# Fitting a minibinder to an acidic sheet

How does a small protein grip a surface crowded with negative charge? Aspartates and glutamates offer salt bridges, but burying them costs their contact with water. That is the problem posed by this site, made of strands and loops, on a DUF4178 domain-containing protein from Candidatus Uhrbacteria bacterium.

Target sequence, possibly a single domain: MDIKTLISLEPGDSVSAFNEPLHCTGKVKIILDGGDERYWLIDEEGGMLSLAPEDDEIILFGPVDEILEPQEEVILHGNKEYEFSYEDTGISKEVAGEVMAEADDHFQFSDYESTDGRIVRIVENQNTGEISRYEGQMISEEDISEL

Starting binder, 74 residues: MRLLSIEEVEEIIERRKRFRRSMKSPDGRDVITLRIPPRNNEAIFKRKRNGESEEISREEFMRLLEEFREERAQ

Backbone model:
């Protein structure tokens, strides 16, 4: 399923990712400070499908329920080291379904990557103080199909 | 968010790993972004000013970064 089709998904839609159902319950469109777009599709398990169309980047995240605190740009989690790789801030422009966000909320997020290709993301809604934590991996369009 | 040094930018470009950071001018009206896509690994430099984004050269990015650093140091 190509990234342009994934971007058009709405709350109530479902896809198969790695042969598992992903039921979208929420969606956030974010405009980053530099102008690039992000689409975060929240699933009913509390995970996220993160879409970055400018890079053809698709990341499949599951939720993390423990507190992750970076020390000197490193996170230790699950016997792995995750090194800082990526951060930005932005503003939500479109919000749909079951999400802890409103339009015009300010977000900050940062990614930390392990050598085996796993990714930790920490997301802060700066308007509410809510912090969400995710762990997952980059996937291809071939890994996602219609249900 | 802290400004990168020129040496840090050069190291990031040579490392060729997924990377992203946006940096603002002291008045917040000018934003420059360094990113390295996960698959291509070639650095991309962008500027957002007055709500408009454009890709810029490495040389223009470095010039703007120097200006941001000088303005912050006063």
């Amino acid at each position: 399923m190509d990234i342009k089709t994934l971007i058009s998904l709405e709350p109530g839609d479902s896809v198969s990712a790695f042969n598992e159902p992903l039921h979208c319950t929420g969606k956030v469109k974010i405009i980053l400070d530099g102008g690039d777009e992000r689409y975060w599709l929240i699933d009913e398990e509390g995970g996220m499908l993160s879409l970055a169309p400018e890079d053809d980047e698709i990341i499949l995240f599951g939720p993390v329920d423990e507190i992750l605190e970076p020390q000197e740009e490193v996170i230790l989690h699950g016997n792995k080291e995750y090194e800082f790789s990526y951060e930005d801030t932005g503003i939500s422009k479109e919000v749909a379904g079951e999400v802890m966000a409103e339009a015009d909320d300010h977000f900050q997020f940062s990614d930390y990557e392990s050598t085996d290709g796993r990714i930790v993301r920490i997301v802060e809604n700066q308007n509410t103080g809510e912090i969400s934590r995710y762990e997952g991996q980059m996937i291809s369009e071939e890994d996602i199909s219609e249900l | 968010m802290r400004l990168l040094s020129i040496e840090e930018v050069e190291e990031i470009i040579e490392r060729r790993k997924r990377f992203r950071r946006s940096m603002k001018s002291p008045d917040g009206r000018d934003v420059i972004t360094l990113r390295i896509p996960p698959r291509n690994n070639e650095a991309i430099f962008k500027r957002k000013r007055n709500g408009e984004s454009e890709e810029i050269s490495r040389e223009e990015f470095m010039r703007l970064l120097e200006e941001f650093r000088e303005e912050r140091a006063q």

All structures and binding outcomes here are computed, and none has been measured. Each mutant is made from the working design, the best binder so far, and compared with it.

## R20E and V31N

What follows from reversing a charge in the binder's first strand and adding an amide to its second?

Prediction: The mutant ranks far worse, with no reliable pose. Binder Arg20 forms salt bridges with target Asp36, Glu54 and Asp88, so glutamate there probably meets repulsion. Replacing Val31, which rests against target Asp33, may contribute.

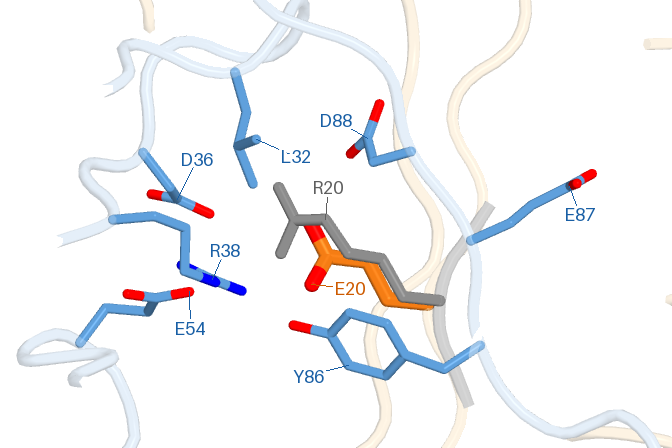
R20E laid onto the earlier pose near target Asp36, Glu54 and Asp88, with the old side chain gray, the new one orange and target residues blue. Dashes in these pictures mark polar contacts in a single prediction; only those that persist from model to model count as bonds in the text.

## P38A and R39K

How does the binder respond to two smaller loop residues?

Prediction: It comes out far ahead and becomes the working design. Binder Ala38 keeps proline's contact with target Met138 but loses Asp55. Lys39, like arginine, hydrogen-bonds to the backbone of target Asp56, and binder Arg18 gains packing against target Glu113. A more flexible loop may settle better, though these modest shifts hardly explain the gain.

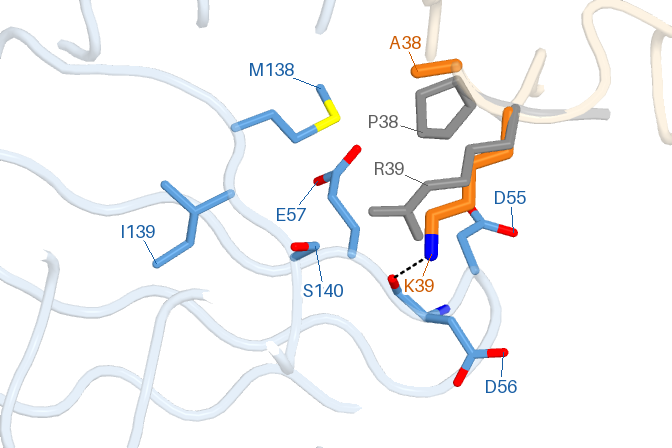
P38A and R39K beside target Asp55, Asp56 and Met138.

## M1V and R15N

What about valine at the binder's start and asparagine in its first helix?

Prediction: The pair ranks worse. Binder Val1 lies against target Glu87, as methionine does, but neutral Asn15 loses arginine's salt bridge to target Glu83, the likelier cost. Binder Arg20 also stops packing against target Asp36.

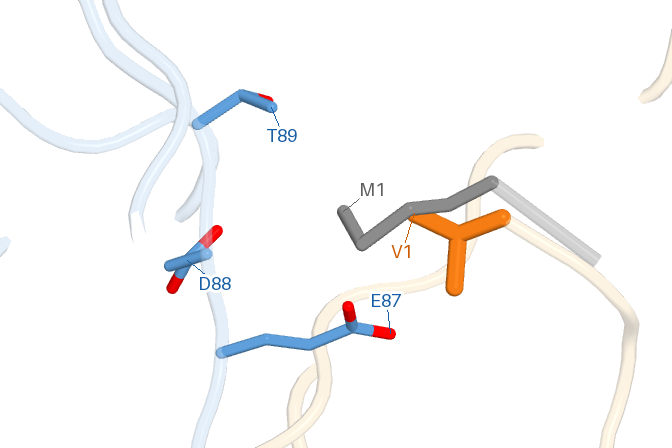
M1V near target Glu87, Asp88 and Thr89.

## R18Y and K48G

What happens with tyrosine in the loop before the first strand and glycine in the third strand?

Prediction: The mutant falls far behind and cannot be placed reliably. Binder Arg18 bridges target Glu57, Asp111 and Glu113, a cluster whose charge tyrosine cannot balance. Glycine also removes the binder Lys48 side chain that lies against target Gly34.

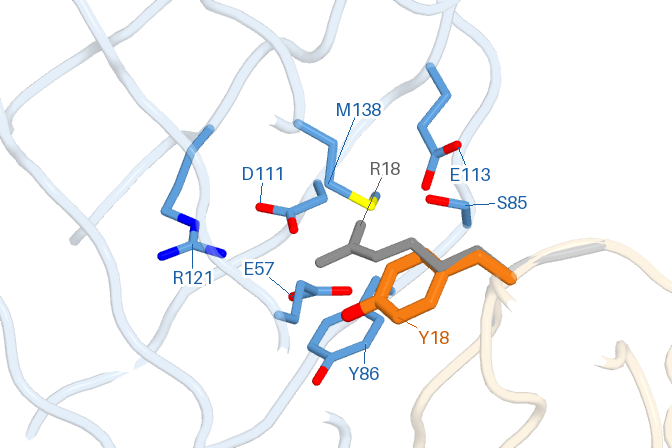
R18Y laid onto the earlier pose among target Glu57, Asp111 and Glu113.

## F19M and K46L

How do two aliphatic substitutions in the binder's sheet fare?

Prediction: They are predicted to be severely damaging, leaving the pose uncertain. Binder Phe19 only grazes target residues 84 to 86, whereas Lys46 forms a salt bridge with target Asp36. Losing that charge is a plausible cause, although Phe19 could also support the binder's fold.

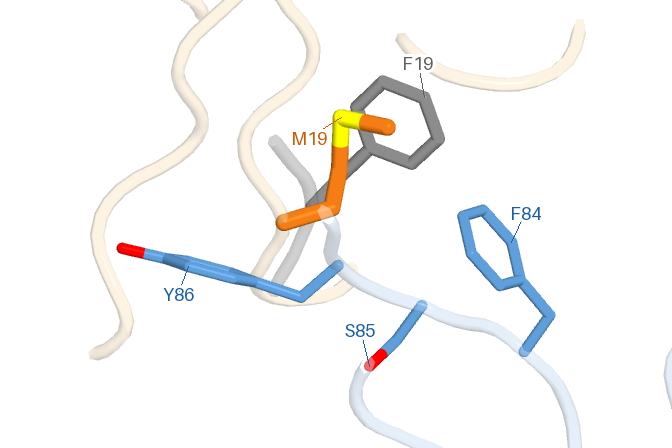
F19M laid onto the earlier pose beside target Phe84, Ser85 and Tyr86.

## R18N and V31Q

What do amides do at binder positions 18 and 31?

Prediction: The mutant ranks far worse and docks differently. Binder Asn18 has none of arginine's salt bridges, instead touching target Met138 and hydrogen-bonding to the Ile139 backbone. Binder Gln31 leaves target Asp33 and skims Tyr86 and Glu87. A short, neutral amide seems a poor match for the acid cluster.

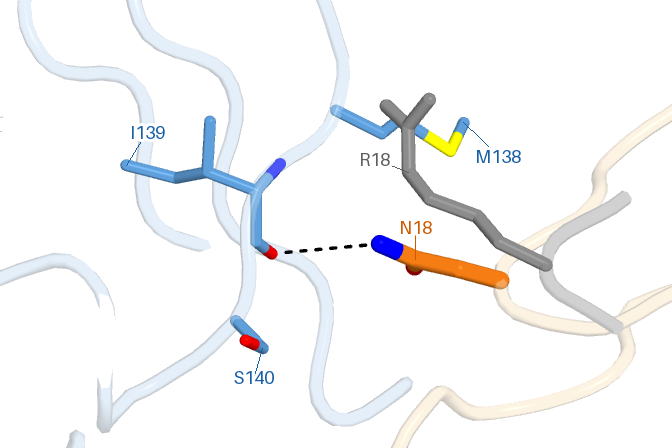
R18N near target Met138 and Ile139, with the old binder laid onto the new pose.

## R18K, R21K and V31Y

What if two arginines become lysines while a strand valine becomes tyrosine?

Prediction: Binding is predicted to weaken greatly, in a different pose. Binder Lys18 only brushes target residues 55 to 57, Lys21 loses arginine's salt bridge to target Glu87, and Tyr31 lies against target Phe84 and Glu87. Charge alone may be insufficient: arginine's broad guanidinium group engages several acids more readily than lysine's amine. The bulky tyrosine could also drive the shift.

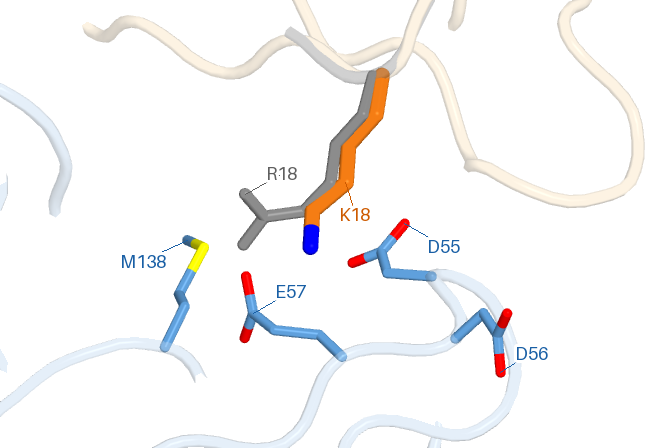
R18K near target Asp55, Asp56 and Glu57, with the old binder laid onto the new pose.

## R35P and K48N

How do proline in the second strand and asparagine in the third compare?

Prediction: They come out far behind. Binder Pro35 loses arginine's salt bridge to target Asp55, and Asn48 scarcely reaches target Gly34. Binder Arg20 also loses its bridge to target Glu54. Proline lacks a backbone NH, so it may distort the strand as well as remove a charge.

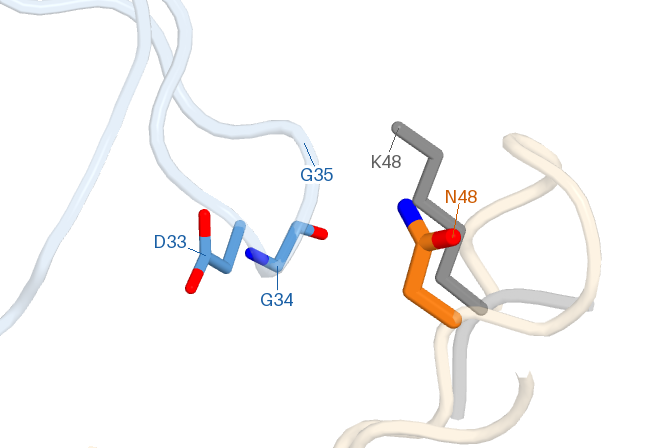
K48N beside target Asp33, Gly34 and Gly35.

## F19Y and R20G

What comes of adding a hydroxyl and removing the neighboring side chain in the first strand?

Prediction: The mutant ranks worse. Binder Tyr19 gains packing against target Phe84, and Gly20 keeps the backbone hydrogen bonds to target Ser85 and Glu87. Arginine's three salt bridges vanish, however, as do those of binder Arg15 and Arg21. Strand pairing appears to survive without making up for the lost bridges.

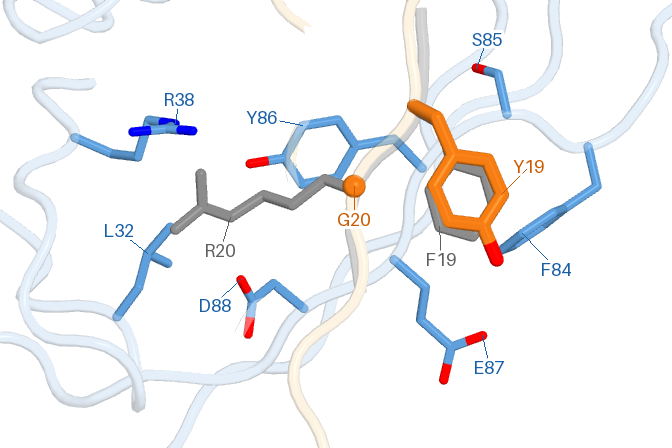
F19Y and R20G beside target Phe84, Ser85, Tyr86, Glu87 and Asp88.

## R18S and K48Q

Where do neutral, polar residues at binder positions 18 and 48 lead?

Prediction: The design ranks far worse and changes pose. Binder Ser18 gives up the acid cluster and just grazes target Asp55, while Gln48 moves from target Gly34 toward Glu87 and Thr89. This again suggests that Arg18 anchors the orientation, though it never changes alone.

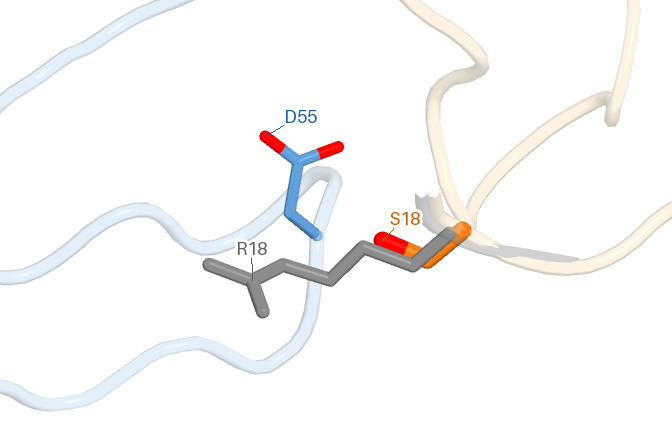
R18S near target Asp55, with the old binder laid onto the new pose.

## K24R, K39T and K46G

What happens when three binder lysines go three different ways?

Prediction: The combination is predicted to be highly damaging. Binder Arg24 preserves the salt bridge to target Asp33, but Thr39 loses the hydrogen bond to target Asp56, and Gly46 loses the bridge to Asp36. Binder Arg20 also releases target Glu54. The two shortened, uncharged residues are the likelier causes.

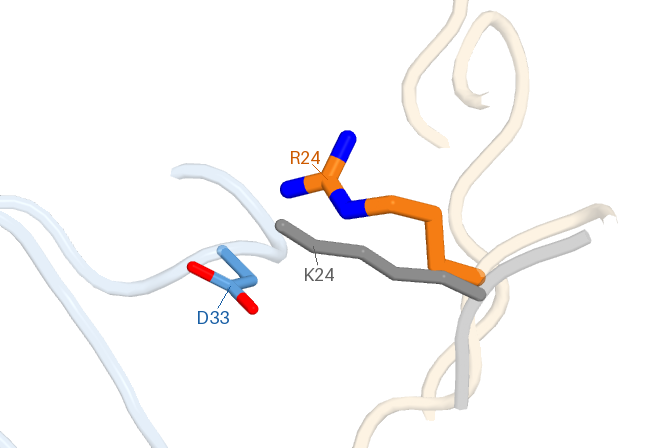
K24R beside target Asp33.

## E10D and R72Y

What effect does a mutation in each binder helix have?

Prediction: The mutant comes out ahead and becomes the working design. Neither position touches the target steadily, before or after. Binder Lys48 gains contact with target Gly35, but any link to these mutations is unclear.

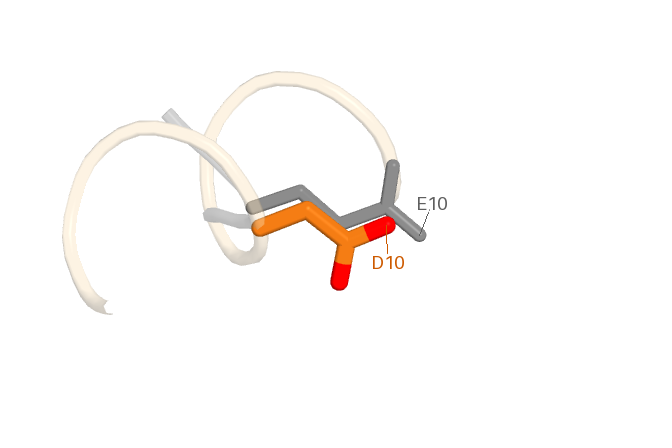
E10D, with no target residue near enough to draw.

## A43P and K48H

How does a loop proline fare alongside histidine in the third strand?

Prediction: The pair is predicted to be tolerated, ranking about level, and is not kept. Binder position 43 stays clear of the target. His48 retains packing against target Gly34 and Gly35 and adds a hydrogen bond to the Gly34 backbone, as does binder Lys46. These extra contacts bring no net gain here.

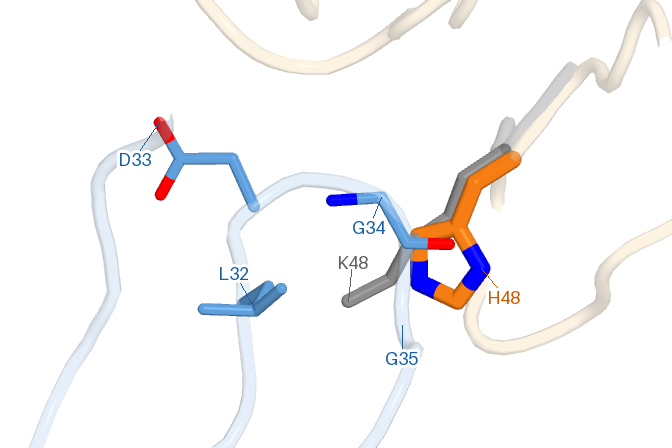
K48H beside target Asp33, Gly34 and Gly35.

## I13V, S25T and K48H

What if the histidine comes with conservative helix and loop mutations?

Prediction: This mutant ranks better and becomes the working design. Binder His48 and Lys46 again hydrogen-bond to target Gly34, whose lack of a side chain leaves the backbone accessible. Positions 13 and 25 make no steady target contact in either form. Since histidine also appears in the level mutant, it cannot take sole credit; its companions may act through the fold.

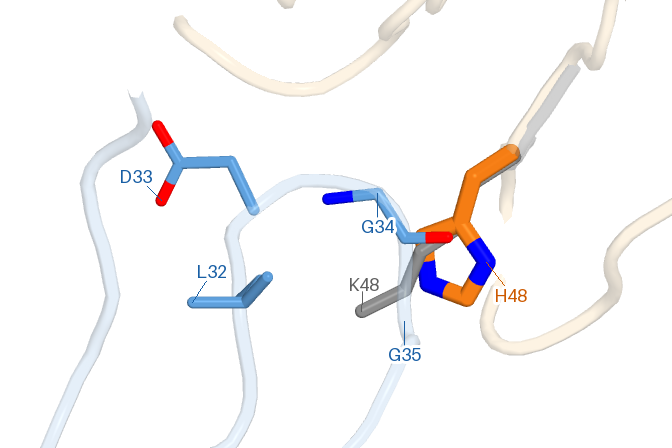
K48H near target Leu32, Asp33, Gly34 and Gly35.

## F19T, P37K and K39M

What results from moving a loop lysine two places and putting threonine in the first strand?

Prediction: The mutant falls behind. Binder Lys37 touches target Asp55, as proline does, without forming a salt bridge. Met39 cannot supply lysine's hydrogen bond to the target Asp56 backbone, and Thr19, like phenylalanine, only skims the target. The placement of a charge seems to matter.

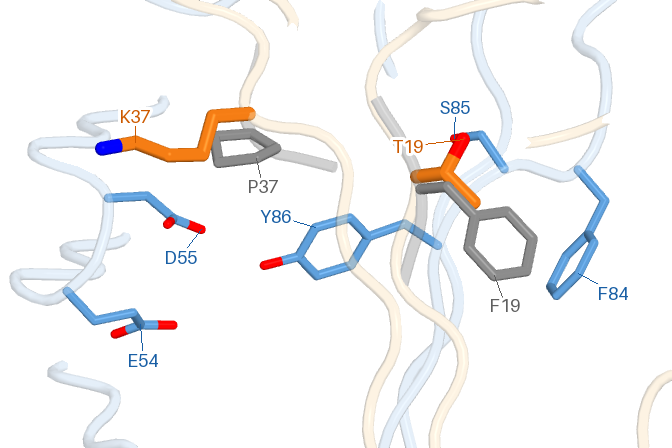
F19T and P37K near target Asp55, Ser85 and Tyr86.

## R20N, R35Y and H48M

How do uncharged replacements across three binder strands perform?

Prediction: They are predicted to weaken binding and are not kept. Binder Asn20 preserves strand pairing but loses three salt bridges. Tyr35 trades a salt bridge with target Asp55 for a hydrogen bond and packs against target Tyr86, while Met48 loses the bond to target Gly34. Neutral contacts apparently compensate poorly on this surface.

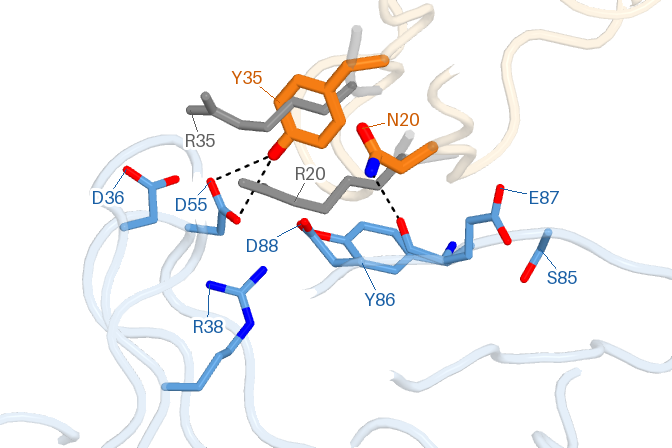
R20N and R35Y among target Asp36, Asp55, Tyr86 and Asp88.

## What this target wants

The best design carries E10D, I13V, S25T, P38A, R39K, K48H and R72Y. It ranks far better than the start, with a confidently predicted interface.

Final sequence: MRLLSIEEVDEIVERRKRFRRSMKTPDGRDVITLRIPAKNNEAIFKRHRNGESEEISREEFMRLLEEFREEYAQ

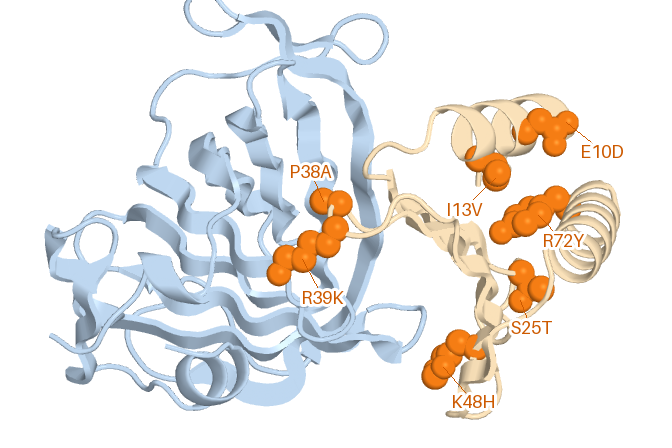
The final complex, with the target pale blue, the binder pale orange and side chains changed from the start as orange spheres.

The predictions favor arginine at binder position 18, facing target Glu57, Asp111 and Glu113, and at position 20, facing target Asp36, Glu54 and Asp88 while its backbone pairs with the target's strand. Around them, binder Arg15, Arg21, Lys24, Arg35 and Lys46 supply salt bridges to target Glu83, Glu87, Asp33, Asp55 and Asp36, respectively.

They also favor hydrogen-bond donors for the target's exposed backbone, binder Lys39 at Asp56 and His48 at Gly34, along with small Ala38 against target Met138. They disfavor neutralizing or reversing the interface charges, swapping Arg18 even for lysine, and putting proline at position 35. Because every mutant combines changes, these preferences remain inferences.